# Nanobody design against an Aeropyrum Rhs family protein

Target, an Rhs family protein from Aeropyrum (possibly a single domain): MPGEWLVSDRLQSIKEELKGLEPFSGYVWPLVRAAEKALEEGDVEAAEWLALIAEIRASYARHRAETSRRGRRF

Starting nanobody, numbered sequentially along the chain: QVQLVESGGGLVQAGGSLRLSCAASGAISSLEGVTWFRQAPGKEREFVAAVDNLFDITTYLPSVKGRFTISRDNAKNTVYLQMSSLKPEDTAVYYCGGVRVDYRADGTYYKYWGQGTQVTVSS

Structure prediction before any mutation:
């Protein structure tokens, strides 16, 4: 219960964060999908692991998206 | 197929240092990230540190942040965990692991674990 619930909430938060981060979110979505599959299979350990990598990539994608918008000019 | 082997564990006095290695037989870059876990007797396995395969972004268990450093060397096909200022509560078997995701499949993933290396920190 606690681990499965926590991972599911964590993934939902990641998915919300990924909105508006295109194209930089492309490196994150496959990990989210794999984590969801792991949860469906009851593999909470794999789901936690994939969510962890997804989270650190999401924070990088956010940074890249912000830097790109600010750095864009002509 | 990736096989992971940990090494570098041992007995060390509190305050000492060790460097763990996680050597891969296949391309370590095929793993989405490499994660170190540890497990002390009678306790659940806990996360220690991770590094992703694309951007070398790292994250740490709060209790080890500032004392442990994870790094990846693709040329040597190895991930390291440099441990400093070791404490008795760091005593555990340390495991490295990684996950490969098949981007052509809908969420298919493969887990890989090493056999573990014992770290014992004496007071």

All structures and effects on binding here are computed, not measured.

## The central helical surface

Trial 1 changes G to A at position 33 of the binder's CDR1. Relative to the starting design, this is predicted to strengthen the interaction. Glycine hardly reaches target I53, whereas the added methyl rests against it, probably filling a small hydrophobic gap. Although binder V99 loses touch with target W49, this design becomes the template for further changes.

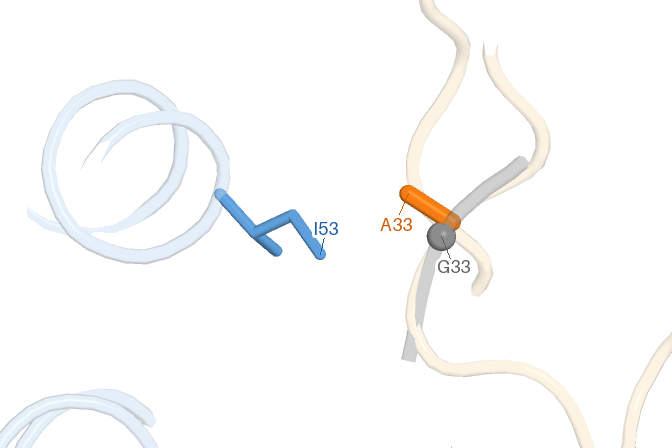
G to A at position 33 beside target I53, with the old side chain gray, the new one orange and target residues blue. Only one of the repeated predictions is pictured each time, with dashes for its possible hydrogen bonds; the description keeps to bonds found in a majority of the models.

Trial 2 changes I to L at position 57 in CDR2 and V to I at position 99 in CDR3. Per the model, binding moves upward from the template. L57 retains target I56 and Y60 and adds R57, while the longer I99 keeps target L50 and recovers W49. Either could supply the gain, and both are carried forward.

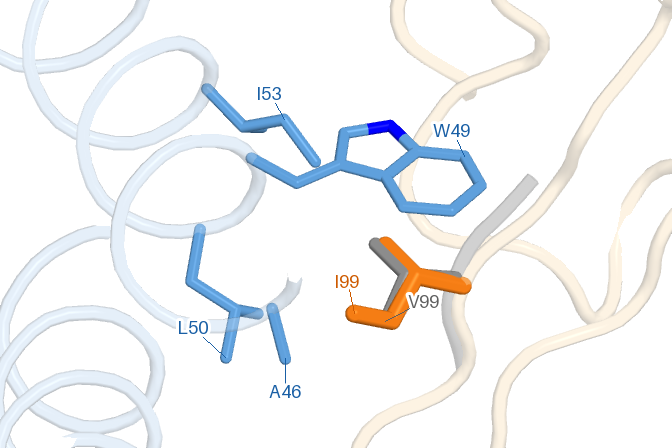
V to I at position 99, with target A46, W49, L50 and I53.

## CDR2 and CDR3 contacts

If trial 3 introduces L to I at position 54 and F to H at position 55, the predicted verdict is no change. Binder position 54 gives up target R57 and position 55 gives up target Y27, so those contacts appear dispensable. The template stands.

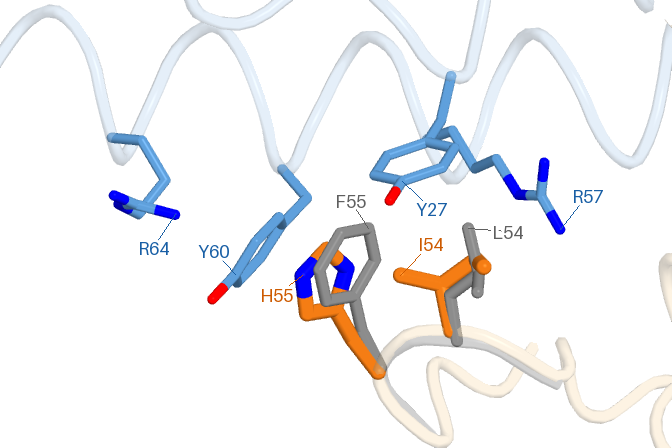
L to I at position 54 and F to H at position 55, with target Y27, R57, Y60 and R64.

In trial 4, F to V at position 55 with G to F at position 107 makes the modelled interaction neither stronger nor weaker. Valine still meets target Y27 and Y60, and F107 covers target P30, R33 and A34, where glycine made little contact. Binder N53 loses its hydrogen bond to target R57, so gains and losses may cancel. Neither change is kept.

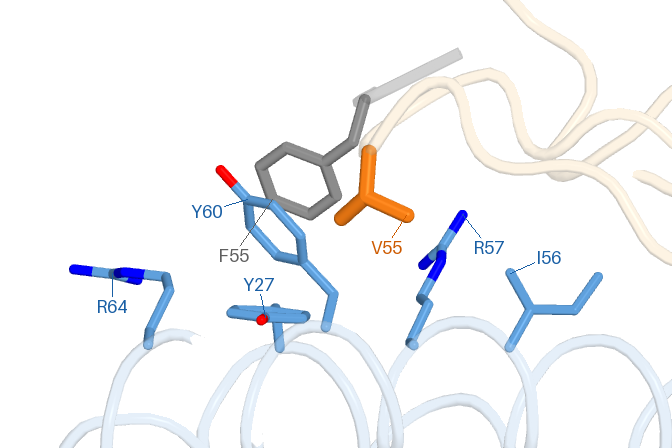
F to V at position 55, with target Y27, I56, R57, Y60 and R64.

After trial 5, G to W at position 98 and Y to M at position 109, predicted binding moves downward. W98 only grazes target W49, as glycine did. M109 preserves the tyrosine's packing but lacks the hydroxyl for hydrogen bonds to target E41 and D43. That loss or the tryptophan's bulk may be responsible, and both changes are dropped.

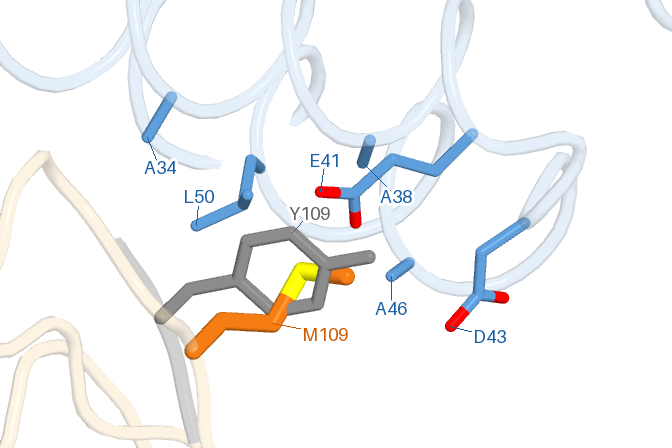
Y to M at position 109, with target A34, A38, E41, D43, A46 and L50.

With trial 6, F to Y at position 55 and G to Y at position 107, the computed verdict is no change. Y55 keeps target Y60 but leaves Y27, and Y107 lies across target P30, R33 and A34. Again a ring at 107 adds contact without evident benefit, and the template stays.

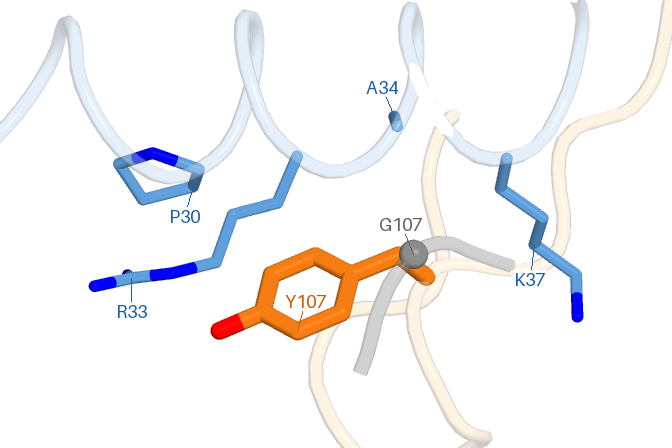
G to Y at position 107, with target P30, R33, A34 and K37.

## Around target W49

Trial 7, G to W at position 97, is predicted to weaken the interaction relative to the template. Unlike glycine, the indole lies against target E45 and W49. However, binder K111 loses its salt bridge to E45 and its contact with A46, and binder W113 leaves W49. The ring seems to displace useful neighbors, so glycine remains.

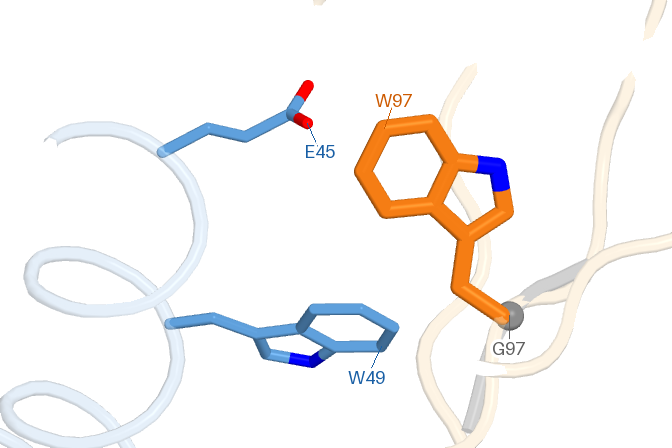
G to W at position 97, with target E45 and W49.

## Around target R57

Per the model, binding moves sharply downward after trial 8, D to Q at position 52 and T to I at position 59. Q52 hydrogen-bonds to target R57 and the I53 backbone, but being neutral, it forfeits the aspartate's salt bridge to R57. I59 adds target L52 to its I56 contact. The lost charge is the likelier cause, and neither change is retained.

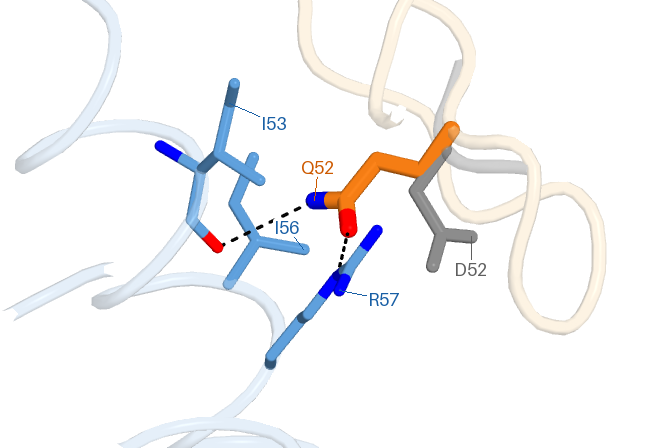
D to Q at position 52, with target I53, I56 and R57.

If trial 9 brings in L to R at position 54 and T to F at position 59, the expected verdict is no change. R54 still touches target Y27 and R57, but sets a positive charge beside that arginine. F59 adds target L52, perhaps offsetting the repulsion. The template is unchanged.

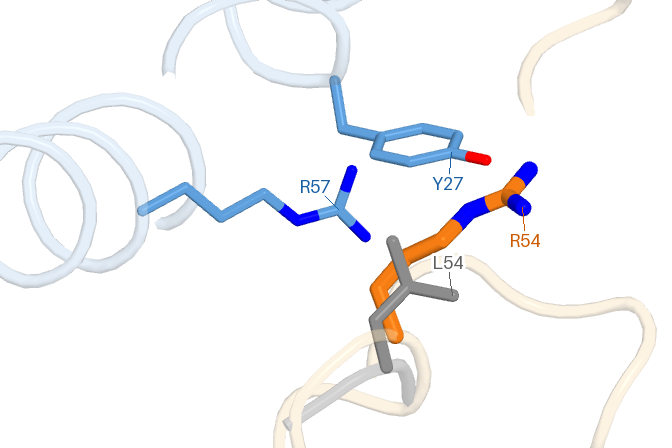
L to R at position 54, with target Y27 and R57.

Trial 10, E to D at position 32 with F to S at position 55, makes the predicted interaction stronger. The shorter acid keeps target L31 and the R57 salt bridge, though not the backbone hydrogen bond. Serine retains only target Y60. Meanwhile, binder L54 gains target Y60 and binder V101 gains P30 and L31, so the smaller residues may let the loops settle closer. The pair enters the template, with the credit unresolved.

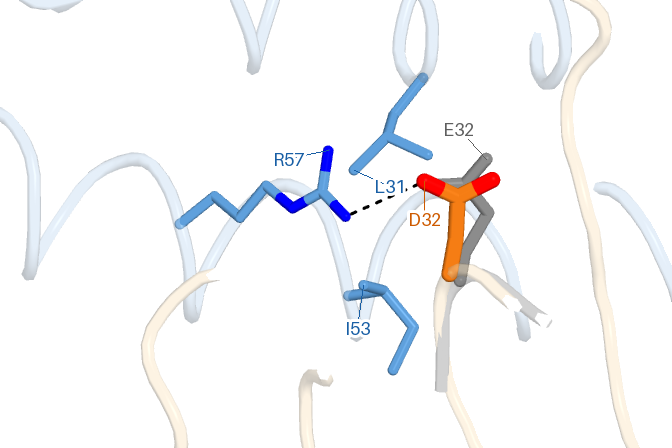
E to D at position 32, with target L31, I53 and R57.

After trial 11, D to E at position 32 and A to R at position 33, modelled binding falls far below the template. E32 regains the backbone hydrogen bond. R33 spreads over target L52, I53 and I56, while binder T35 loses its hydrogen bond to W49 and binder F47 leaves L52. A long, charged side chain probably fits poorly on this hydrophobic patch. Both changes are discarded.

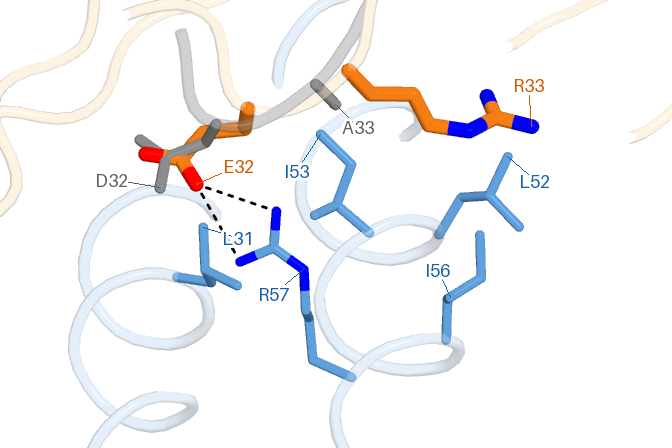
D to E at position 32 and A to R at position 33, with target L31, L52, I53, I56 and R57.

## Target D43 and Y60

If trial 12 introduces T to R at position 108 and K to N at position 111, the predicted verdict is no change. R108, like threonine, only brushes target K37. N111 keeps target W49 but loses A46 and the D43 salt bridge, and binder Y109 loses its hydrogen bond to E41. These bonds seem less than essential, but the template stands.

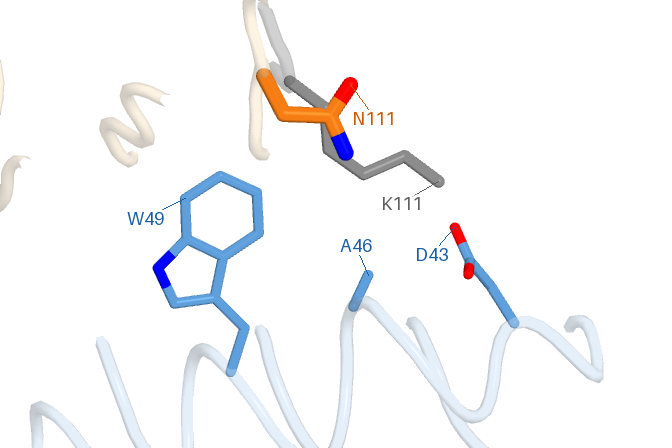
K to N at position 111, with target D43, A46 and W49.

In trial 13, S to F at position 55 with K to V at position 111 is predicted to weaken the interaction. F55 adds target Y27 and R57, but binder L54 comes away from Y60. V111 keeps only target W49, as asparagine did. This casts suspicion on the returning ring without isolating it, and neither change is kept.

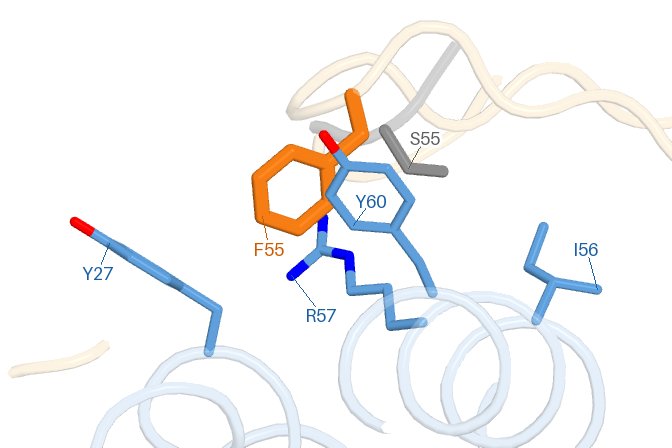
S to F at position 55, with target Y27, I56, R57 and Y60.

## Target R57 and the P30 patch

Per the model, trial 14, D to G at position 52 and Y to F at position 103, moves binding steeply downward. Glycine makes no lasting target contact, so the salt bridge to target R57 disappears. F103 keeps target P30 but loses Y27 and the hydrogen bond to R57. Both changes strip partners from the same arginine, and both are dropped.

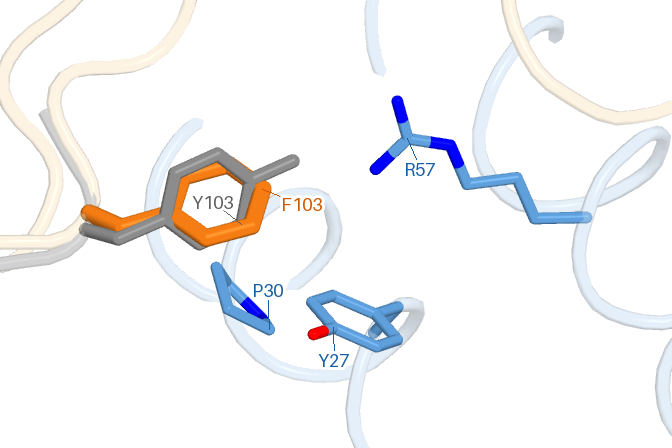
Y to F at position 103, with target Y27, P30 and R57.

With trial 15, D to W at position 52 alone, the computed verdict is severe impairment. Tryptophan lies against target I53, I56 and R57 but forms no salt bridge. Every replacement of binder D52 removes its charge and accompanies a large predicted loss, whatever its size, which points to the charge pair. Aspartate stays.

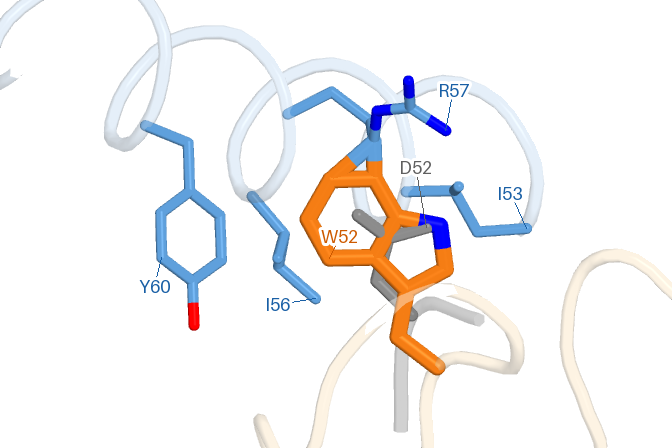
D to W at position 52, with target I53, I56, R57 and Y60.

Trial 16, V to F at position 101 with D to Q at position 106, makes the modelled interaction weaker than the template's. F101 meets target P30, L31 and A34, as valine did, but binder D32 loses L31, hinting at crowding. Q106 gives up a salt bridge to target R33. Either could matter, and neither is adopted.

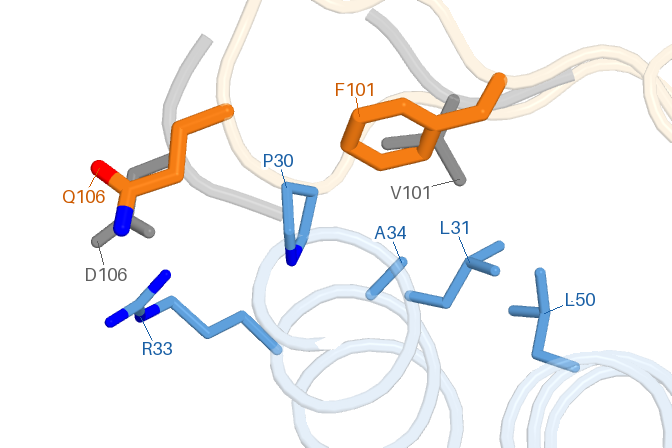
V to F at position 101 and D to Q at position 106, with target P30, L31, R33, A34 and L50.

After trial 17, L to M at position 54 and V to W at position 101, predicted binding moves far downward. Methionine reproduces the leucine's contacts. W101 leaves target P30 and A34 for L50, I53 and R57, and binder D32 again loses L31. The indole is probably too large for the valine's site, and the template stands.

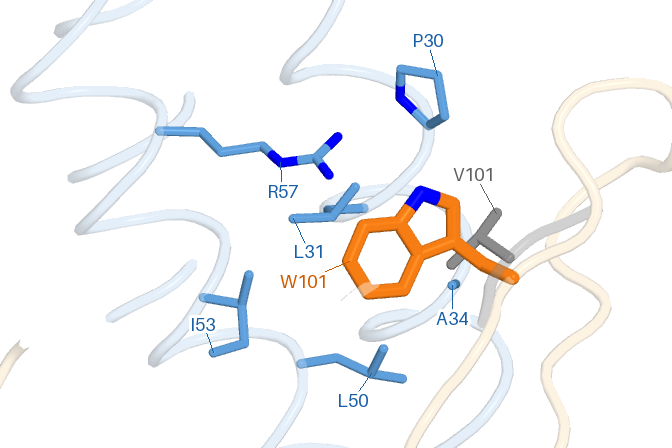
V to W at position 101, with target P30, L31, A34, L50, I53 and R57.

## What the target wants

The best design is the template from trial 10, carrying the changes of trials 1, 2 and 10. It is predicted to bind far better than the start, with a confidently modelled interface.

Final sequence: QVQLVESGGGLVQAGGSLRLSCAASGAISSLDAVTWFRQAPGKEREFVAAVDNLSDLTTYLPSVKGRFTISRDNAKNTVYLQMSSLKPEDTAVYYCGGIRVDYRADGTYYKYWGQGTQVTVSS

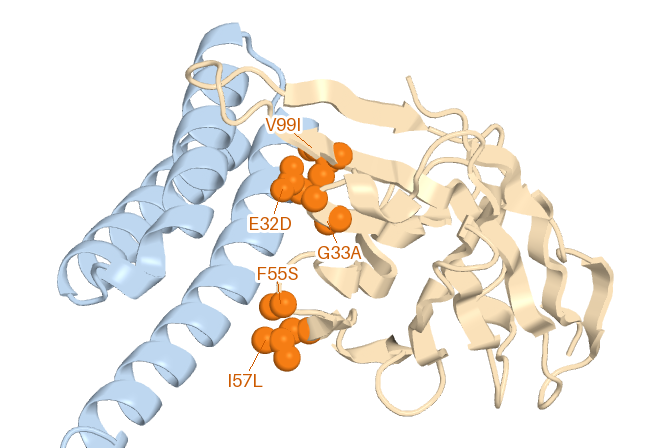
The final complex, with the target pale blue, the binder pale orange and side chains that differ from the start as orange spheres.

The predictions favor acidic and polar partners for target R57: binder D52 above all, joined by D32 and the hydroxyl of Y103. On the hydrophobic surface they favor modest side chains, with binder A33 against target I53, I99 against W49 and L50, L57 against I56 and Y60, and V101 against P30, L31 and A34. Binder F37, F47 and W113 supply framework packing, though they are never varied. Tyrosine appears to suit binder position 109, which borders both nonpolar and acidic target residues.

Binder positions 54, 55 and 107 look more tolerant, and a small residue serves at 55. The predictions argue against removing the charge at binder position 52 or adding tryptophan at 97 and, less directly, against arginine at 33 or rings at 101. Extra contact does not appear to pay when it displaces neighbors that already fit.